# Designing a minibinder against an LHH domain-containing protein

The target is an LHH domain-containing protein from Komagataeibacter sucrofermentans, possibly a single domain of it.

Target sequence: MVGGAVERAAEGALPITEAVNEEIKAAKESISLIAKEVEPVVKAFKLDKSIVGEIITALASMGEANVYAEEGLKGAKVGEHAALIRSDIDLQQIDPVRHWTNAQRMERGLPPLTKTGELVELHRIGQKPNGPFAELTVDVFGDIAKAGNLFVKATGAVTELADFGKNASAYWRDRINAQTKQN

Starting binder sequence: DDDDDDDLSEKDKKGGLSFKELLEILLEKLKKNLSKKMSPPQTIEKVRELYNFFADTVLKIFDEDEEQ

Every structure and binding outcome here is a computed prediction, not a measurement.

## Variant 1

Problem: Binder Gly16 grazes target Ala60, Ser61 and Met62, Ser18 rests on target Ala60, and Phe53 lies against target Lys28 and Ile31. What do Gly16Asn, Ser18Asn and Phe53Val do together?

Solution: The predicted effect is negative, so the starting design remains the current lead. Asn18 keeps its contact, but Asn16 brushes only target Ser61, Val53 misses target Ile31, and binder Lys37 leaves target Ala19. Reduced hydrophobic coverage may be responsible, though no replacement is isolated.

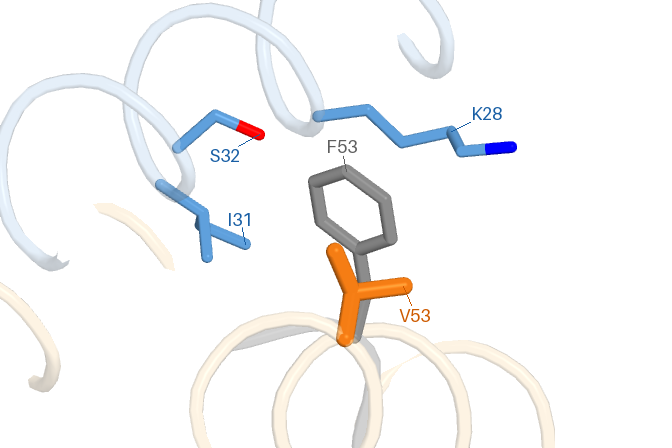
Phe53Val beside target Lys28, Ile31 and Ser32, with the old side chain gray, the new one orange and target residues blue. Each close-up shows one of several predicted models, with close polar atoms joined by dashes; the text counts only contacts that most of the models share.

## Variant 2

Problem: Binder Asn33, on a helix, touches target Glu23 and hydrogen-bonds to it. How does Asn33Lys fare?

Solution: It is expected to enhance affinity and joins the current lead. Lys33 forms a salt bridge with target Glu23, whose negative charge probably suits a positive partner better than a neutral amide.

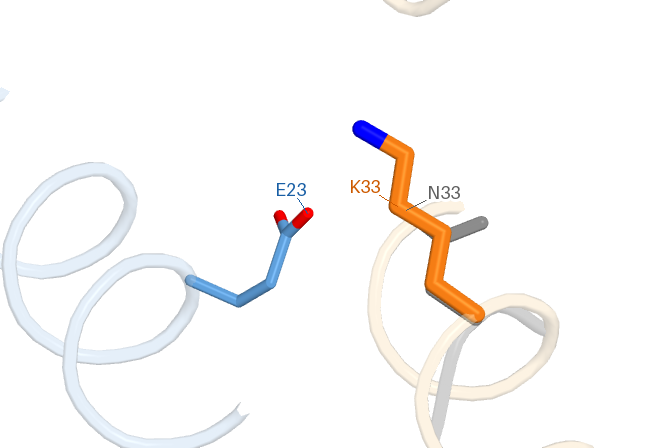
Asn33Lys with target Glu23.

## Variant 3

Problem: Binder Asp6 has no lasting target contact, loop residue Gly16 skims target Ala60, Ser61 and Met62, and helical Leu22 meets target Ile34. What follows from Asp6Val, Gly16Asp and Leu22Lys?

Solution: The set is predicted to stabilize the complex, and all three are carried forward. Asp16 settles against target Ser61, hydrogen-bonding to it and to the Gly63 backbone. Lys22 still touches target Ile34 and adds a salt bridge to Glu37, as lysine's hydrocarbon stem and charged tip allow. Val6 finds no steady partner, so the new polar bonds are the likelier explanation, although their shares are unknown.

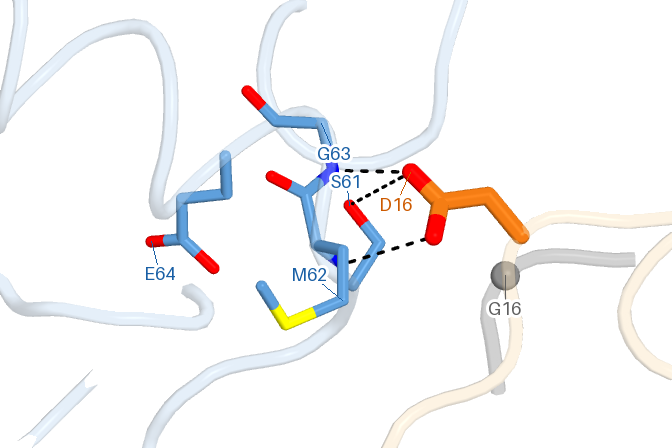
Gly16Asp with target Ser61, Met62, Gly63 and Glu64.

## Variant 4

Problem: Binder Asp16 hydrogen-bonds to target Ser61 and Gly63, while helical Phe54 nestles among target Ile31, Ile34, Ala35 and Ile56. What happens with Asp16Tyr and Phe54Ile?

Solution: The pair is predicted to be very harmful and is dropped. Tyr16 loses the hydrogen bonds, and Ile54 reaches only target Ile31. Binder Phe19 gains target Ile34 but loses Glu37, Val41 and Met62. Both a loosened loop and a poorly filled hydrophobic patch could contribute.

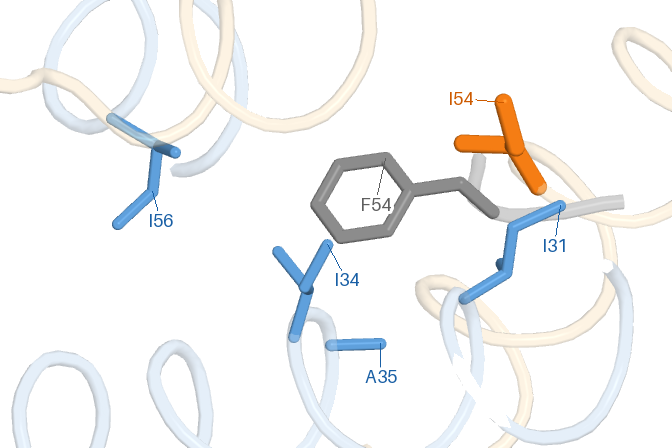
Phe54Ile with target Ile31, Ile34, Ala35 and Ile56.

## Variant 5

Problem: Binder Phe53 covers target Lys28 and Ile31. Farther along the same helix, Phe62 contacts target Val42, Leu47, Asp48, Lys49 and Val52. What is the effect of Phe53His with Phe62Tyr?

Solution: They are expected to reduce affinity greatly, and the current lead stands. His53 keeps its neighbors and hydrogen-bonds to target Ser32, while Tyr62 loses target Val42 and Val52. Its hydroxyl may fit poorly beside these nonpolar residues, but the histidine could also carry a cost.

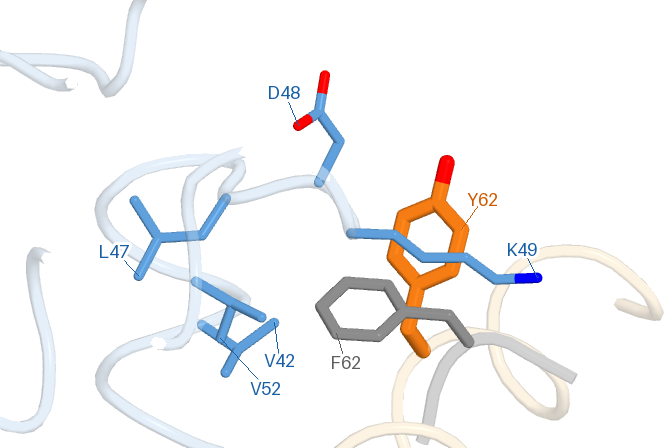
Phe62Tyr with target Val42, Leu47, Asp48, Lys49 and Val52.

## Variant 6

Problem: Binder Leu30 touches target Glu23, Phe53 covers target Lys28 and Ile31, and Phe62 occupies the target patch around Val42 and Leu47. How do Leu30Phe, Phe53Ile and Phe62Leu compare with the current lead?

Solution: Their predicted effect is strongly negative, and none is kept. Phe30 moves onto target Ile24 and Ala27, Ile53 retains its partners, and Leu62 misses target Leu47. Binder Leu34 and Met38 leave target Val20, and binder Phe54 leaves target Ile31. The bulkier Phe30 might disturb neighboring packing, though the replacements cannot be separated.

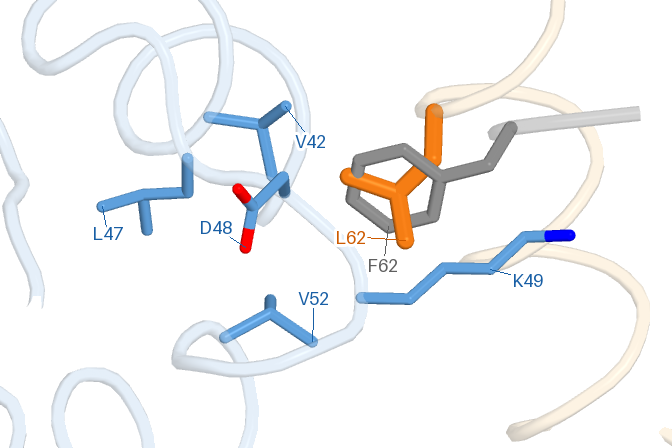
Phe62Leu with target Val42, Leu47, Asp48, Lys49 and Val52.

## Variant 7

Problem: Binder Phe19 sits among target Glu37, Val38, Val41, Ile56 and Met62, and Leu30 adjoins target Glu23. What comes of Phe19Arg and Leu30Glu?

Solution: They are predicted to destabilize the complex severely and are discarded. Arg19 forms a salt bridge with target Glu37 but loses Val41, while Glu30 puts a negative charge beside target Glu23. The binder shifts, parting its Ser18 from target Ala60 and its Leu23 from target Ile31. Repulsion and the burial of a charge in a largely nonpolar site are both plausible causes.

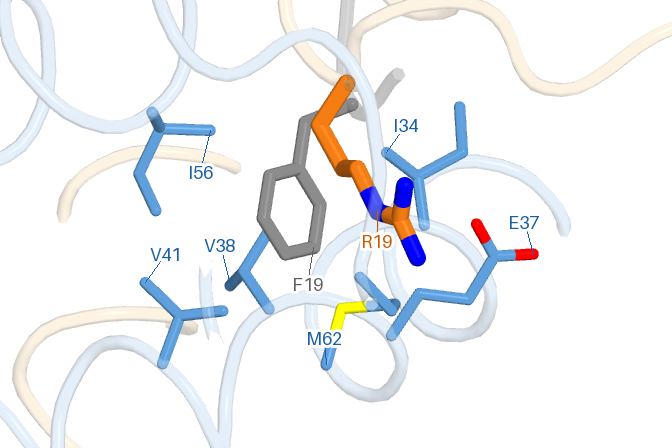
Phe19Arg with target Ile34, Glu37, Val38, Val41, Ile56 and Met62.

## Variant 8

Problem: Binder loop residue Asp7 has no regular target partner, and helical Lys37 leans on target Val20. What do Asp7Arg and Lys37Tyr bring?

Solution: The pair is predicted to be helpful, and both enter the current lead. Tyr37 spreads over target Ile16, Ala19 and Val20, while Arg7 just brushes target Ser30. Binder Val6 now meets target Ala27 and makes a backbone hydrogen bond to Ser30, and binder Leu26 gains target Ile34. The ring probably suits this hydrophobic surface, but the loop's new contacts may matter too.

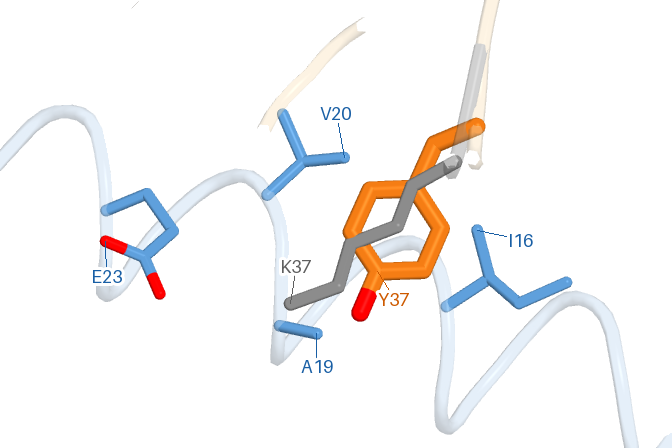
Lys37Tyr with target Ile16, Ala19, Val20 and Glu23.

## Variant 9

Problem: On the binder's C-terminal helix, Thr57 contacts target Ala35, Leu59 contacts target Lys49, and Glu66 has no steady partner. What results from Thr57Glu, Leu59Gly and Glu66Asn?

Solution: The predicted effect is neutral, leaving the current lead unchanged. Glu57 trades target Ala35 for a hydrogen bond to Ser32, Gly59 hardly reaches target Lys49, and Asn66 stays free. These changes may be minor or may offset each other.

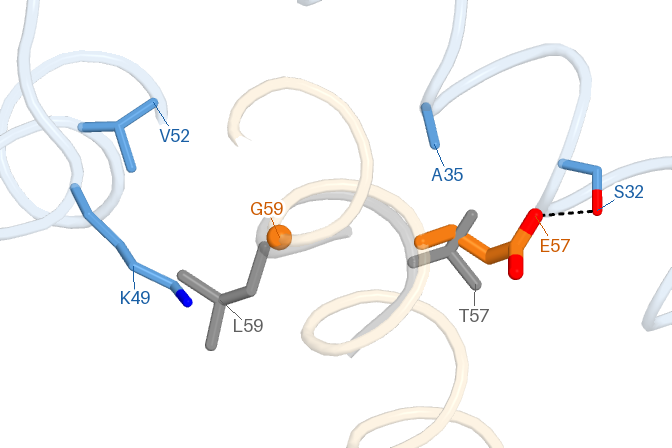
Thr57Glu and Leu59Gly with target Ser32, Ala35, Lys49 and Val52.

## Variant 10

Problem: Binder Thr57 rests against target Ala35. What does Thr57Glu do alone?

Solution: Expected affinity stays about the same, and the replacement is not adopted. Glu57 again hydrogen-bonds to target Ser32, which perhaps only repays the lost packing and the cost of displacing water.

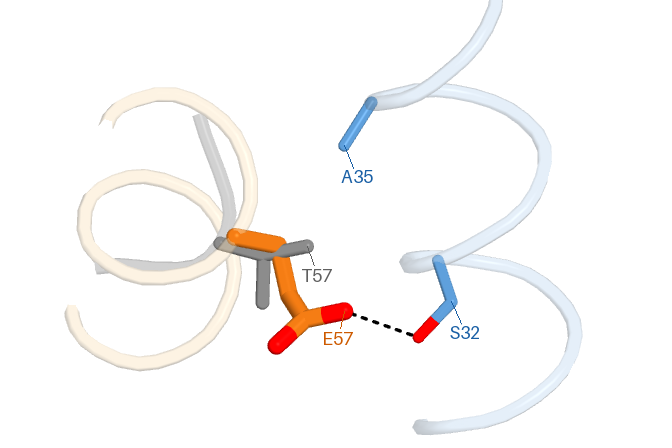
Thr57Glu with target Ser32 and Ala35.

## Variant 11

Problem: Binder Phe62 contacts target Val42, Val52 and the loop from Leu47 to Lys49, while Asp63 forms a salt bridge with that lysine. How do Phe62Tyr and Asp63Tyr fare?

Solution: A large reduction in affinity is expected, so neither is retained. Tyr62 merely grazes target Val42 and Leu47, and Tyr63 has no lasting contact. Binder Asp16 loses its hydrogen bonds, and binder Asp65 touches target Lys43 but nears the like-charged Glu39. Tyr62 again looks suspect, although the missing salt bridge could also explain the decline.

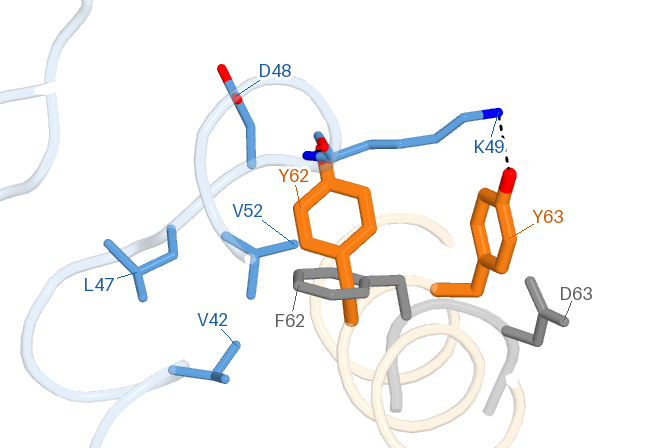
Phe62Tyr and Asp63Tyr with target Val42, Leu47, Asp48, Lys49 and Val52.

## Variant 12

Problem: Binder Phe53 lies across target Lys28 and Ile31, and Glu66 lacks a consistent contact. What happens with Phe53Tyr and Glu66Asn?

Solution: They are predicted to be harmless but bring no gain, and the current lead stays. Tyr53 preserves the packing and hydrogen-bonds to target Ser32, while Asn66 remains unengaged. This site apparently has room for a hydroxyl.

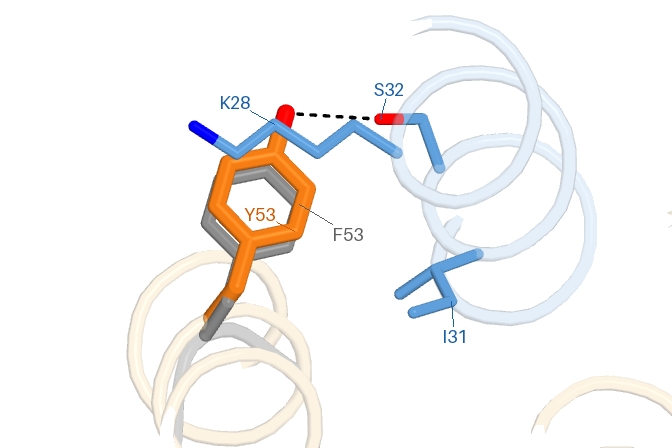
Phe53Tyr with target Lys28, Ile31 and Ser32.

## Variant 13

Problem: Binder Thr57 meets target Ala35, and Phe62 spans target Val42, Leu47, Asp48, Lys49 and Val52. What follows from Thr57Glu with Phe62Ala?

Solution: Predicted stability is essentially unchanged, and neither is carried forward. Glu57 skims target Ser32 and Ala35, and Ala62 keeps target Asp48, Lys49 and Val52. Binder Ile61 gains target Ala35 and binder Asp65 gains target Val42. Meanwhile, binder Phe54 and Val58 lose target Ile56, and Val58 also leaves Ala35. The helix may resettle enough to compensate for the missing ring.

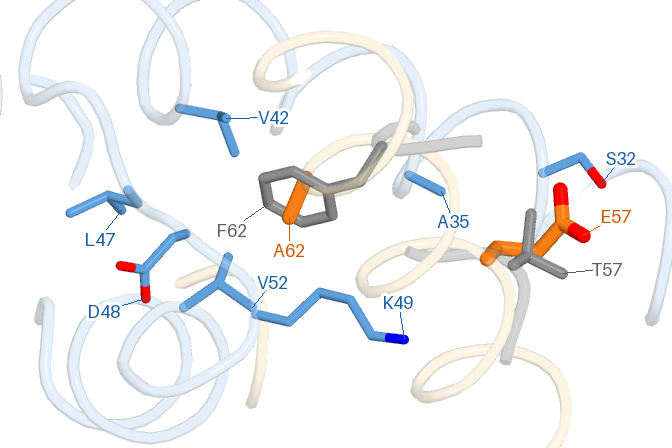
Phe62Ala and Thr57Glu with target Ser32, Ala35, Val42, Leu47, Asp48, Lys49 and Val52.

## Variant 14

Problem: Binder Phe62 lies against target Val42, Val52 and the loop from Leu47 to Lys49. What does Phe62Ala do by itself?

Solution: It is predicted to be harmless, without displacing the current lead. Ala62 gives up target Val42 and Leu47, and nearby contacts rearrange much as in variant 13. The ring therefore seems dispensable. If Tyr62 or Leu62 contributes to the earlier setbacks, polarity or shape is a likelier cause than simple loss of contact.

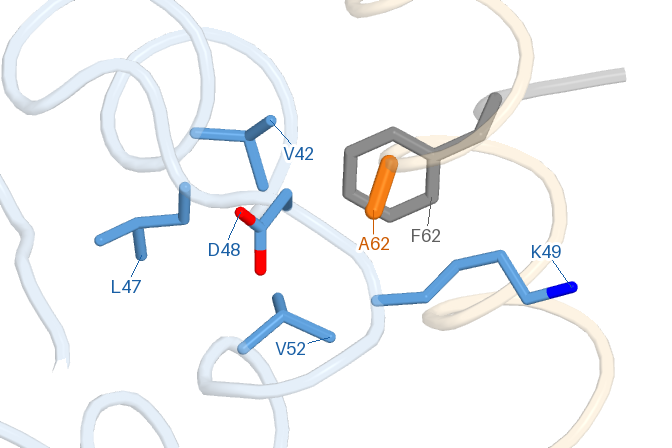
Phe62Ala with target Val42, Leu47, Asp48, Lys49 and Val52.

## Variant 15

Problem: Binder loop residue Met38 touches target Val20, while Thr57 and Leu59 meet target Ala35 and Lys49, respectively. What is the effect of Met38Leu, Thr57Glu and Leu59Gly?

Solution: Little change in affinity is expected, and the current lead holds. Leu38 maintains the contact with target Val20, suggesting that either hydrophobic side chain serves. Glu57 hydrogen-bonds to target Ser32, and Gly59 makes only glancing contact with target Lys49.

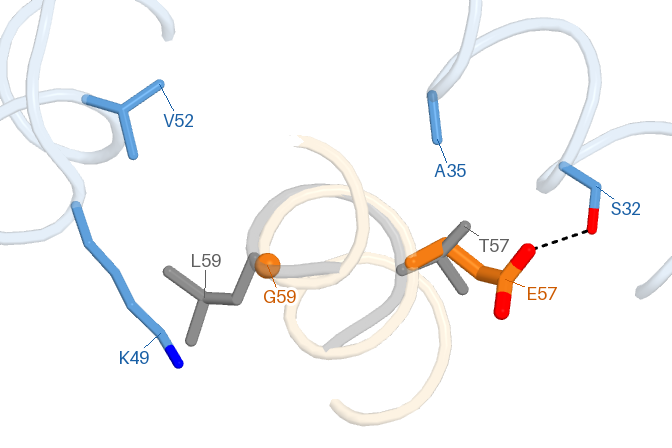
Thr57Glu and Leu59Gly with target Ser32, Ala35, Lys49 and Val52.

## Variant 16

Problem: Asp65, near the binder's C-terminus, has no persistent target contact. How does Asp65Val fare?

Solution: Its predicted effect is neutral, and it is not kept. Val65 also finds no partner, which probably explains why removing the charge matters so little.

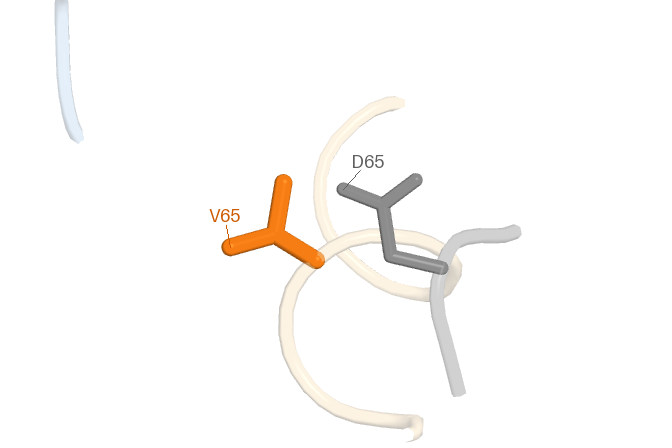
Asp65Val, with no target residue close enough to be drawn.

## Variant 17

Problem: Binder Leu59 rests against target Lys49. What comes of Leu59Tyr?

Solution: It is predicted neither to stabilize nor to destabilize the complex appreciably, so the current lead remains. Tyr59 lies against target Val52 instead, apparently an even exchange.

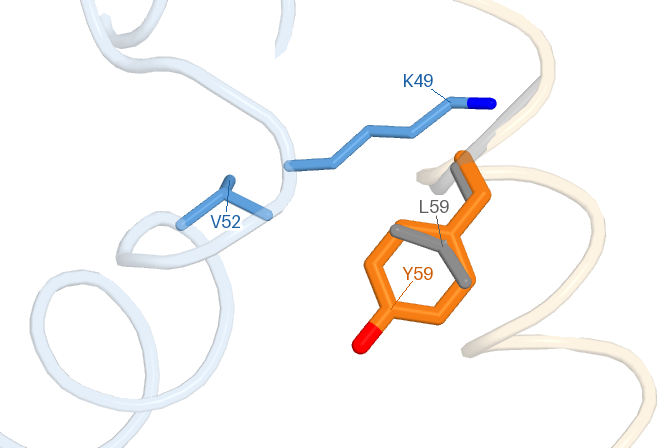
Leu59Tyr with target Lys49 and Val52.

## The resulting design

Variant 8 is the best overall, with far better predicted binding than the start and a confidently modeled interface. It carries Asp6Val, Asp7Arg, Gly16Asp, Leu22Lys, Asn33Lys and Lys37Tyr.

Final binder sequence: DDDDDVRLSEKDKKGDLSFKEKLEILLEKLKKKLSKYMSPPQTIEKVRELYNFFADTVLKIFDEDEEQ

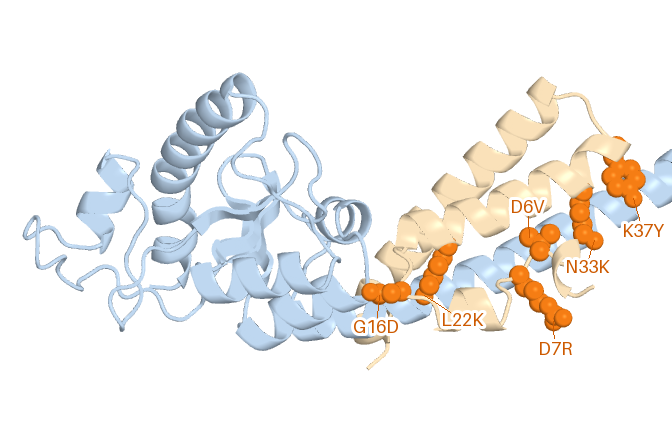
The whole final complex, with the target pale blue, the binder pale orange and side chains that differ from the start as orange spheres.

## What this target wants from a binder

The predictions favor two binder helices covering a long hydrophobic surface that includes target Val20, Ile24, Ile31, Ile34, Val38 and Ile56. Binder Phe19 and Phe54 supply large rings, supported by nonpolar Leu23, Leu26, Leu30, Leu50, Val58 and Ile61. Tyrosine at binder position 37 extends the coverage to target Ile16, and position 53 accepts phenylalanine or tyrosine.

Around this core, the models favor complementary polar groups: binder Asp16 against the target backbone and side chains from Ser61 to Gly63, Lys22 near target Glu37, and Lys33 near target Glu23. Only Lys33 shows its benefit in isolation, and in the final model it touches Glu23 without the salt bridge.

The predictions argue against charges at binder positions 19 and 30, shrinking Phe54 while removing Asp16, and tyrosine at position 62, although each warning comes from combined replacements. Alanine at 62 is tolerated, as are the replacements tried at binder positions 38, 57, 59, 65 and 66. An added hydrogen bond to target Ser32 brings no predicted gain, so preserving the hydrophobic core and matching the charges beside it appear to matter more.